Mutations in a nanobody designed against a Eubacteriaceae single-strand binding protein

Target, a single-strand binding protein family protein from Eubacteriaceae: MFNVTGYAKVYDLDRNEKFIKCNLSTAKKNKHGEYEYMHWRGRIVGSAVDKMKEINEGDLIKIENAIAENYYVKEKQRAFTSIVIFDLEKHKKKS

Starting nanobody, numbered sequentially and not by an antibody scheme: QVQLVESGGGSVQAGGSLRLSCAASGKMFDVFGMGWFRQAPGKEREGVAALVRYSGSTYYADSVKGRFTVSLDNAKNTVYLQMNSLKPEDTALYYCAALYGFSGRGVSESDVAYWGQGTQVTVSA

The predicted pose of the binder on its target:
């Protein structure tokens, strides 16, 4: 299993009582100083769901404990990768 | 479940312009891109233009480069296709598509998670 930590912005939050699905956006600078963005399927589970109560669209989170999970969807004949998040914190902007 | 609602199609003379719009609604967590396909009579459906959500990276088919511009309003989940310098060969049924993602080589139907119903564009000589 691949362990995941780092910062991501959250989008397209789809909340239910047991888990939250979302789009995770991560960024890196390229060699020209420009940001390039990568997108990941996110699934927030367990006690992390409660920490998401104060998180809104576009907010930055720090992923403290997560794994990368690969799953097959038969109807689409396609494998998908999800970042399954067990622990996170809201990242507070310092200025 | 994503619903796509296209608008803006119609008839125009060669050299004219049209702007297509497509509003997306529903659960967008699996949608990483949005784009446009077209199908001319007797032809296979082809990718025209596409855009990666949030980052804004774009793809254009060679036949439309310099004439068509794809854009996205992330707040409204609405993708647009500005079509300038239209030619009779641009006549087709244009489909909005929500995409799982696409490669730097282009956009294909296998990248499509959800289709719109299509809007007709007719360009007369």
């Amino acid at each position: 299993m691949f362990n995941v930590t780092g910062y991501a912005k959250v989008y397209d939050l789809d909340r239910n009582e047991k888990f939250i699905k979302c789009n995770l956006s991560t960024a890196k600078k390229n060699k020209h100083g420009e940001y390039e963005y990568m997108h990941w399927r996110g699934r927030i589970v367990g006690s992390a769901v409660d920490k998401m109560k104060e998180i809104n669209e576009g907010d930055l989170i720090k992923i403290e404990n997560a794994i990368a999970e690969n799953y097959y969807v038969k109807e689409k004949q396609r494998a998908f990768t999800s970042i399954v998040i067990f622990d996170l914190e809201k990242h507070k902007k310092k200025s | 479940q994503v619903q796509l609602v296209e608008s803006g199609g119609g008839s125009v003379q060669a050299g004219g312009s049209l702007r297509l719009s497509c509003a997306a609604s529903g659960k967008m967590f699996d949608v990483f891109g949005m784009g446009w396909f077209r199908q001319a009579p007797g032809k296979e459906r082809e990718g025209v233009a596409a855009l990666v959500r949030y980052s804004g990276s774009t793809y254009y088919a060679d036949s439309v480069k310099g004439r068509f511009t794809v854009s996205l309003d992330n707040a409204k989940n609405t993708v647009y296709l500005q079509m300038n310098s239209l030619k009779p060969e641009d006549t087709a049924l244009y489909y909005c598509a929500a995409l799982y993602g696409f490669s730097g080589r282009g956009v294909s139907e296998s990248d499509v998670a959800y289709w719109g119903q299509g809007t007709q564009v007719t360009v007369s000589a």

All structures and effects described here are computational predictions, and none has been confirmed by experiment.

Round 1. With K27N and R53Q, the binder is predicted to be looser than its parent, the starting design. In the parent, K27 in CDR1 forms a salt bridge with target D14, while R53 in CDR2 forms one with target D12 and makes a backbone hydrogen bond to target H39. The variant has no reliable pose. Neutral amides cannot supply the charge that complements these acidic loop residues, which may explain the loss. The parent is kept.

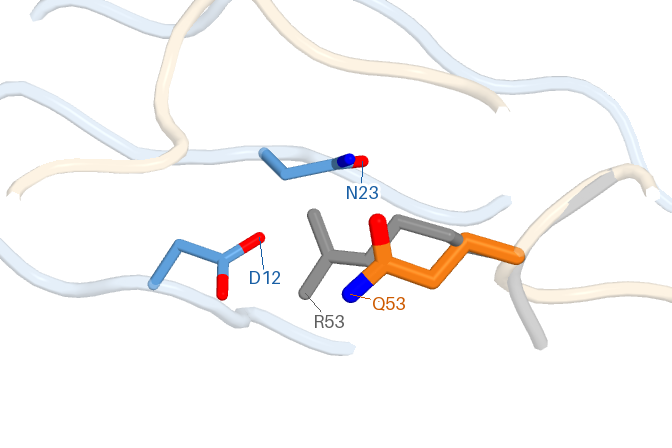
R53Q near target D12 and N23, with the variant laid onto the parent's pose, the old side chain in gray, the new one in orange and target residues in blue. The close-ups each come from a single predicted structure, whose polar contacts are dashed; the text follows the consensus of the predictions, so the two can differ.

Round 2. Once F29M and Y54R are introduced, the modelled interaction weakens. The parent's F29 in CDR1 rests against target D14, K21 and C22, and its Y54 in CDR2 lies against target Y11 and H39 and hydrogen bonds to target D12. Both mutations trade a flat ring for a flexible chain, and the variant cannot be placed with confidence. Either ring could be the one that matters, and neither mutation is retained.

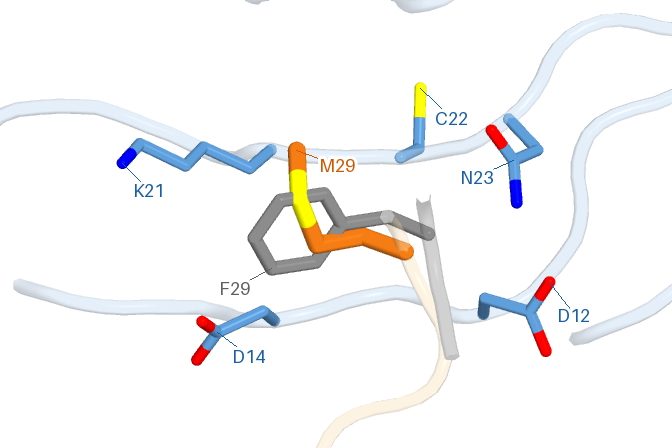
F29M with target D12, D14, K21, C22 and N23.

Round 3. The effect of S55I on predicted binding is about neutral. S55 in CDR2 touches target Y37, and the larger, hydrophobic isoleucine reaches target H39 as well. There is evidently room for it, but the added contact brings no clear benefit, so the parent stays.

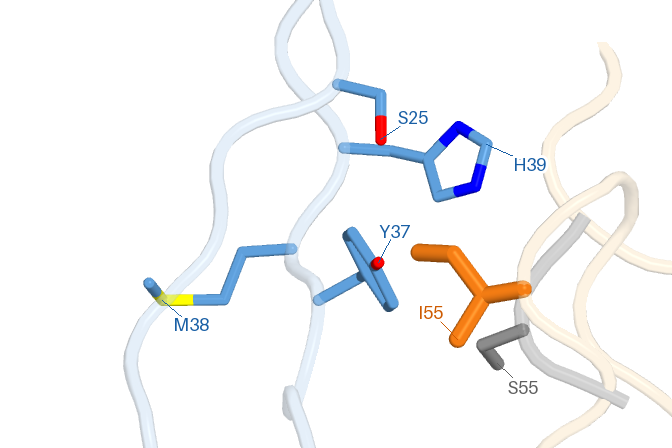
S55I with target S25, Y37, M38 and H39.

Round 4. For K27L with Y54W, the prediction is reduced binding. Leucine cannot maintain the salt bridge to target D14. Tryptophan keeps position 54 aromatic, but it is bulkier and lacks the hydroxyl with which tyrosine can bond to target D12. No dependable pose emerges to tell these possible causes apart, and the pair is dropped.

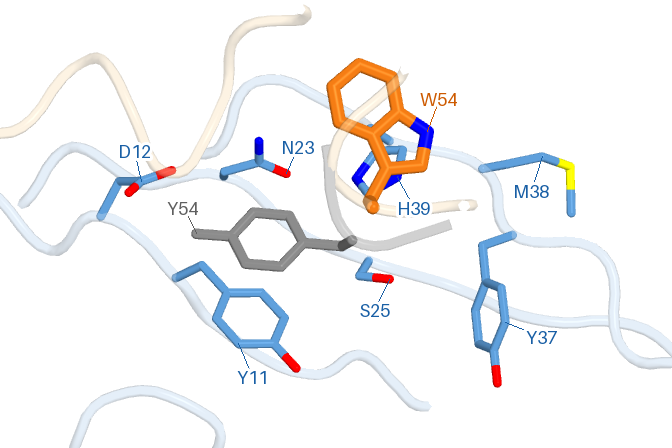
Y54W near target Y11, D12, Y37 and H39, with the variant laid onto the parent's pose.

Round 5. Should S55H be adopted, the target is expected to be held about as tightly as before. Histidine keeps the contact with target Y37, adds one with H39 and hydrogen bonds to the target's S25. With a polar ring faring much like serine and isoleucine, this position seems to contribute little through its side chain. The parent is unchanged.

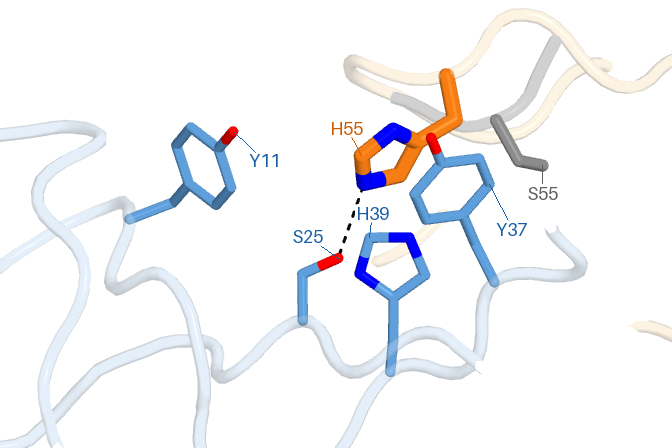
S55H with target Y11, S25, Y37 and H39.

Round 6. V52L and R53F together destabilize the predicted complex, leaving no well-defined pose. The parent's V52 in CDR2 only grazes target H39, whereas R53 pairs with target D12. Phenylalanine offers bulk but no charge, so the missing salt bridge is a plausible cause, although the larger leucine could also disturb the loop. Both are discarded.

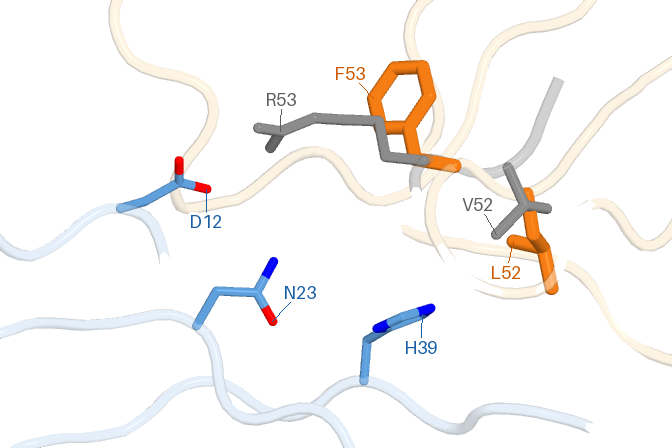
V52L and R53F with target D12, N23 and H39.

Round 7. With R53M alone, the binder is predicted to be looser than the parent, and its position on the target again becomes uncertain. Methionine is long and flexible like arginine but cannot form the salt bridge with target D12. This single mutation isolates the importance of R53 and, with the glutamine and phenylalanine variants, suggests that its charged end is what counts. R53 stays.

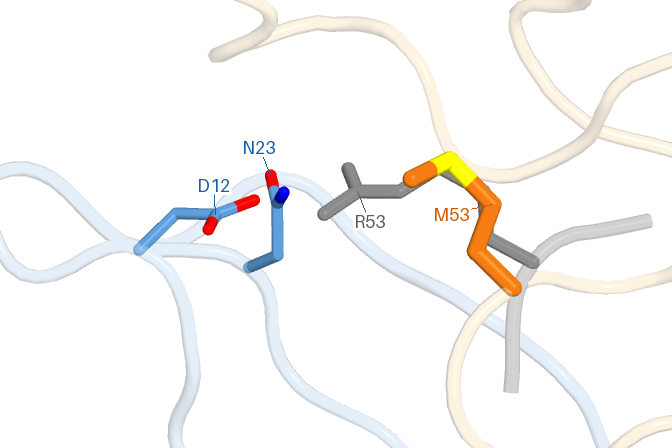
R53M with target D12 and N23.

Round 8. Once K27I and F29L are introduced, the computed interaction weakens and no trustworthy pose remains. Isoleucine removes the charge facing target D14, and leucine offers a smaller surface than the ring that lay against target D14, K21 and C22. Hydrophobic character alone appears insufficient in this part of CDR1, though the two effects cannot be separated. The parent is kept.

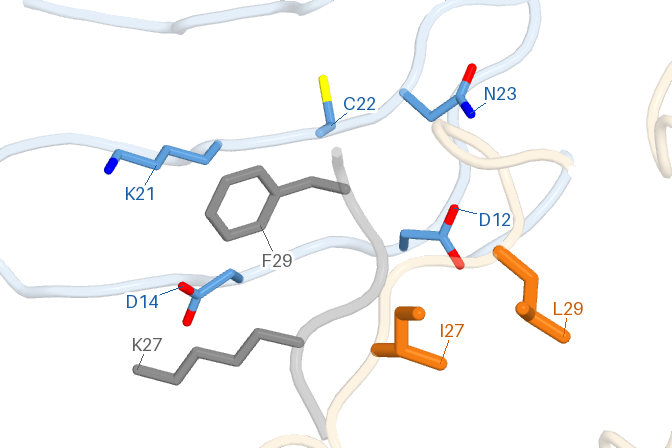
K27I and F29L near target D14, K21 and C22, with the variant laid onto the parent's pose.

Round 9. The effect of D30N with Y100K on predicted binding is detrimental. In the parent, D30 in CDR1 forms a salt bridge with target R41, and Y100 in CDR3 hydrogen bonds to target K76 while lying against K76, R78 and F80. The variant, which has no reliable pose, removes a negative charge and adds a positive one beside this basic patch. Poorer charge matching and loss of the ring may both contribute. Neither mutation is kept.

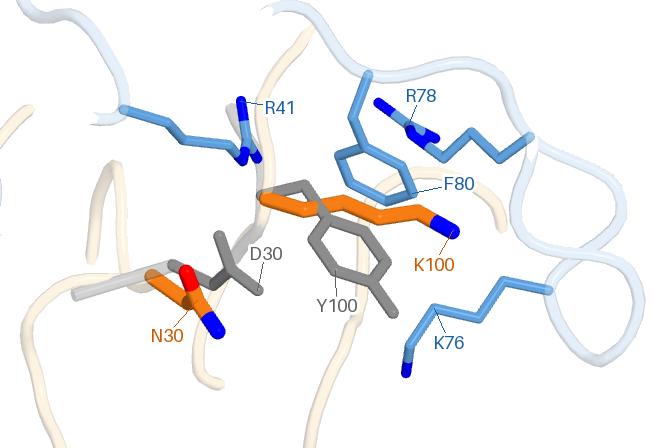
D30N and Y100K near target R41, K76, R78 and F80, with the variant laid onto the parent's pose.

Round 10. For F29W with S55G, the prediction is enhanced binding. The larger ring at position 29 stays on target K21 and C22 and exchanges its contact with D14 for one with R41. Glycine at 55 only brushes target Y37 and H39, and binder Y100 gains a backbone hydrogen bond to target R41. The broader ring or a more pliable CDR2 could be responsible. This variant becomes the parent.

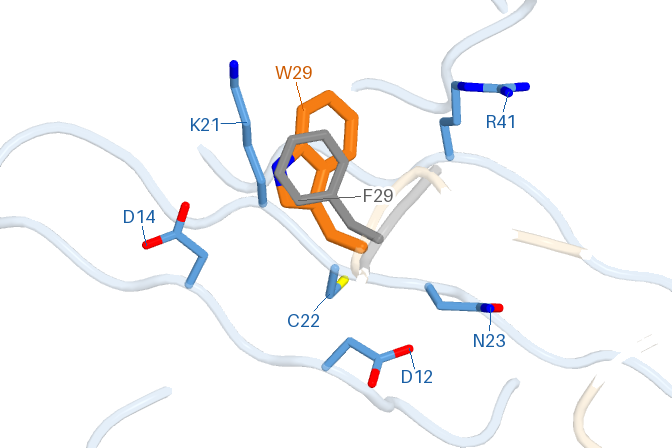
F29W with target D14, K21, C22 and R41.

Round 11. Should S110F be adopted, the target is expected to be held more tightly. In the current parent, S110 in CDR3 makes only marginal contact with target R78. Phenylalanine packs against that arginine, and the backbone hydrogen bond to R78 seen in the starting design returns. Aromatic rings pair well with arginine side chains, and this packing probably steadies the loop. S110F is carried forward.

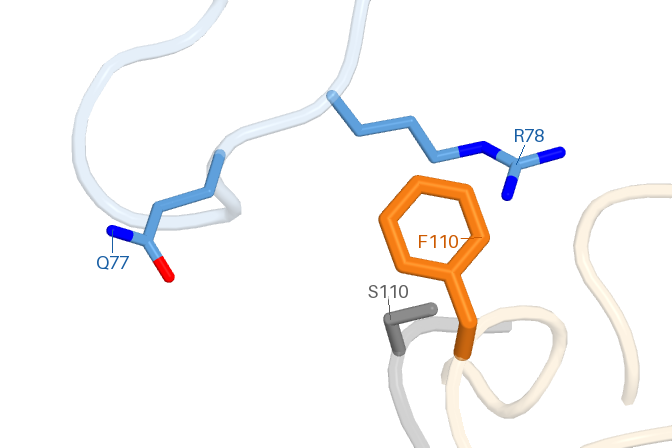
S110F with target Q77 and R78.

Round 12. W29Y and G101E together stabilize the predicted complex. Tyrosine at 29 keeps target K21 and C22, gives up R41 and recovers D14. In CDR3, G101 hardly reaches target R78, whereas the new glutamate forms a salt bridge with target R41. Binder D30 also regains its salt bridge to R41. Better charge matching around this arginine is an attractive explanation, but the change of ring may share the credit. Both mutations enter the parent.

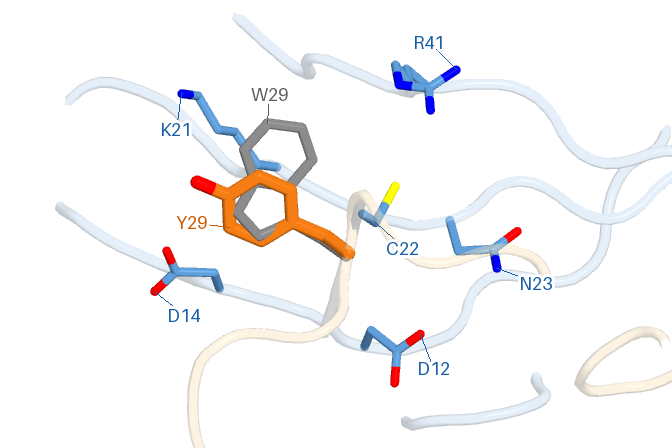
W29Y with target D14, K21, C22 and R41.

Round 13. With D30L and F110Y, the binder is predicted to be looser than the parent. D30 holds target R41 through a salt bridge and a backbone hydrogen bond, while leucine scarcely meets it. Tyrosine at 110 reproduces the contacts of phenylalanine with target R78. Elsewhere, binder K27 stops packing against target D14, and binder Y54 against target H39. The contacts point to D30L as the likelier cause, without isolating it. The parent stands.

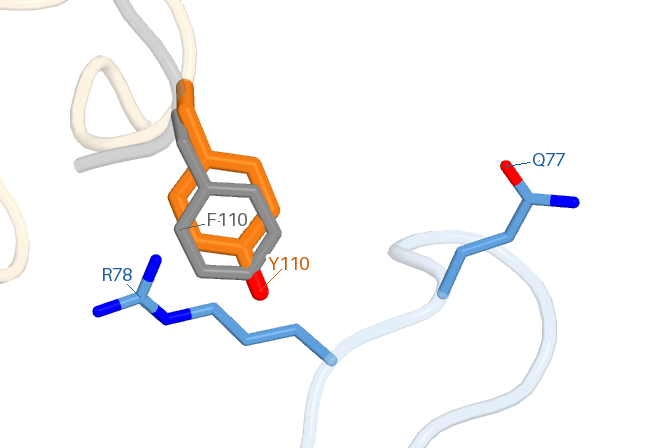
F110Y with target Q77 and R78.

Round 14. Once M28T and Y54D are introduced, the modelled interaction weakens sharply. In CDR1, threonine replaces the packing of M28 against target D12 with a hydrogen bond. Aspartate at 54 leaves target Y11 and D12, instead bonding to S25 and H39 and touching Y37 and H39. Binder V31 gains a backbone hydrogen bond to target N23 and binder E101 a salt bridge to target R78, while D30 loses its backbone bond to R41. The new polar contacts apparently cannot replace the packing around Y11 and D12, and an aspartate near D12 may also be repelled. The pair is rejected.

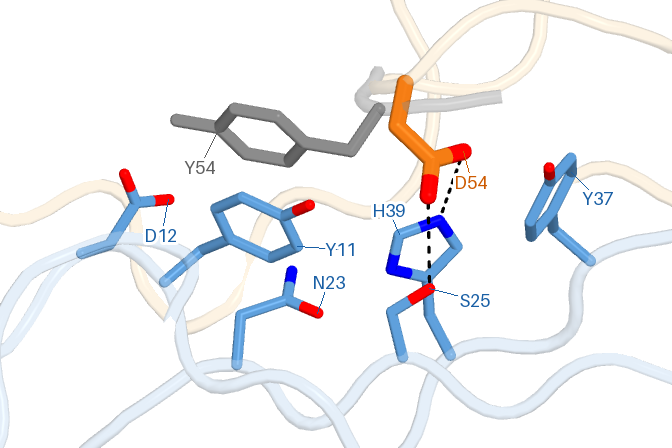
Y54D with target Y11, D12, S25, Y37 and H39.

Round 15. The effect of Y29W with Y100D on predicted binding is unfavorable. Tryptophan again trades target D14 for R41. Aspartate at 100 forms salt bridges with target K76 and R78 and still touches F80, but gives up the ring's packing against those basic side chains. Binder V112 gains a backbone hydrogen bond to K76, and D30 loses its own to R41. Matching charge may not compensate for the lost ring, although the return to tryptophan could also carry a cost. The parent is kept.

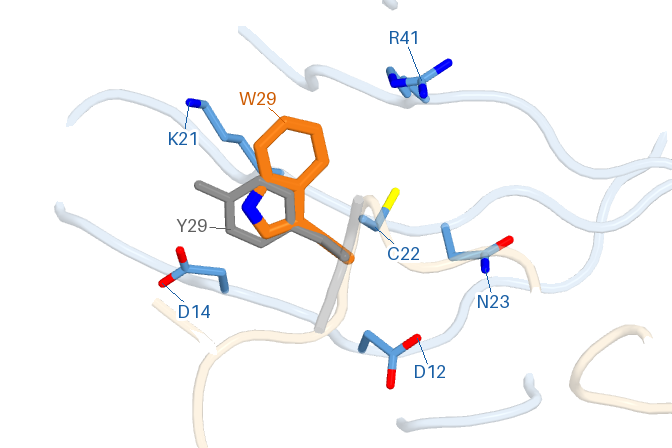
Y29W with target D14, K21, C22 and R41.

Round 16. For D30E with Y100F, the prediction is reduced binding. The longer glutamate keeps the backbone hydrogen bond to target R41 but not the salt bridge. Phenylalanine still lies against target K76 and F80, but lacks the hydroxyl for bonding to K76 and no longer packs against R78. Binder K27 also loses its packing against target D14. Either mutation could account for the decline, and the pair is not retained.

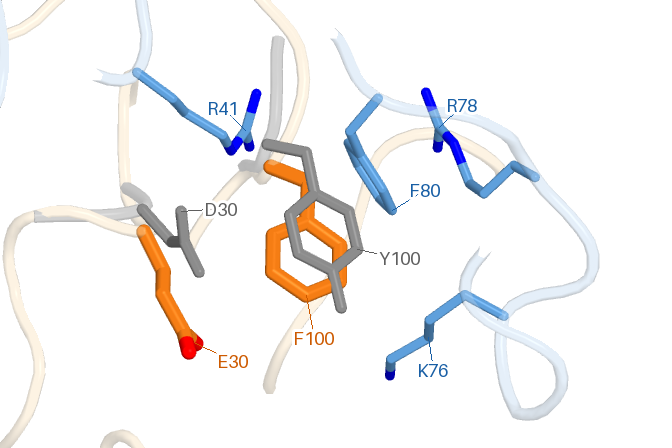
D30E and Y100F with target R41, K76, R78 and F80.

Round 17. Should D30E and G56N be adopted, the target is expected to be held more tightly. E30 again keeps only the backbone hydrogen bond to target R41. G56 in CDR2 has no consistent target contact, and asparagine just skims target Y35 and Y37. Packing is lost between binder K27 and target D14, and between binder Y54 and target H39, so the contacts do not explain the gain. The result does make Y100F the likelier liability in round 16, unless G56N is masking a cost of D30E. Both mutations are carried forward.

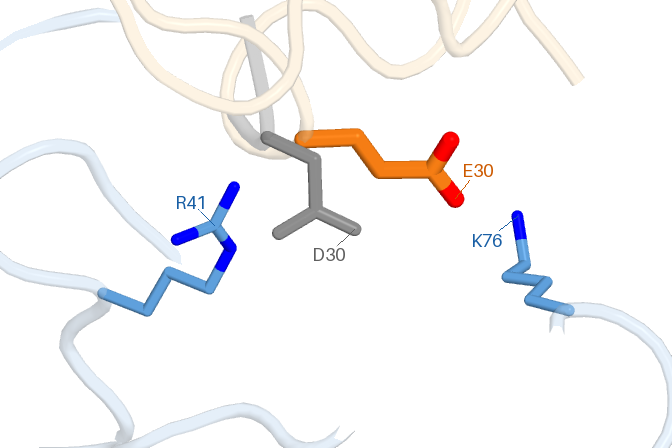
D30E with target R41 and K76.

The round 17 variant is the best design overall, with a confidently modelled interface and much stronger predicted binding than the start. It carries F29Y, D30E, S55G, G56N, G101E and S110F.

Final nanobody: QVQLVESGGGSVQAGGSLRLSCAASGKMYEVFGMGWFRQAPGKEREGVAALVRYGNSTYYADSVKGRFTVSLDNAKNTVYLQMNSLKPEDTALYYCAALYEFSGRGVSEFDVAYWGQGTQVTVSA

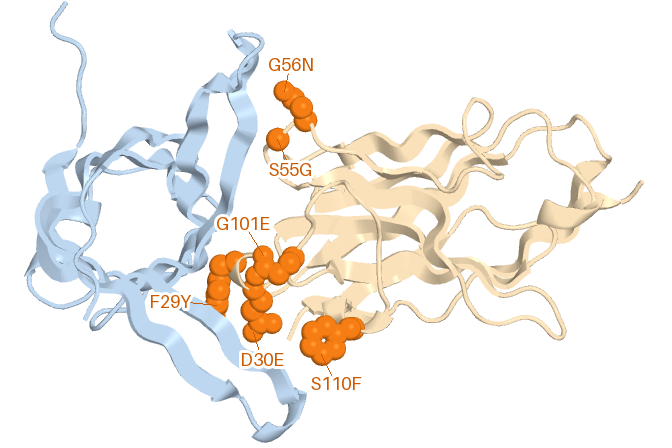
The final complex, with the target in pale blue, the binder in pale orange and side chains that differ from the start as orange spheres.

Against this target, the predictions favor matched charges combined with aromatic packing. The target's acidic loop residues call for positive partners: R53 for D12 and, on evidence from paired mutations only, K27 for D14. Binder M28 and Y54 also pack around D12, with Y54 adding a hydrogen bond and reaching target Y11. Position 29 suits an aromatic ring against target K21 and C22, while binder F32, never mutated, covers target N23, H39, W40 and R41.

On the target's basic side, the predictions favor acids near R41, where binder E101 makes the salt bridge and position 30 accepts aspartate or glutamate. Tyrosine is preferred at 100, against target K76, R78 and F80. Phenylalanine at 110 packs against R78, which also forms a salt bridge with binder D111 in the final design. Position 55 tolerates varied side chains, and the best design pairs glycine there with asparagine at 56.

The predictions argue against neutralizing R53 or K27, placing leucine at 30, putting non-aromatic residues at 29, or replacing Y54 or Y100, although only the R53 effect is seen in isolation. They also caution against giving up a well-packed ring for extra hydrogen bonds or salt bridges.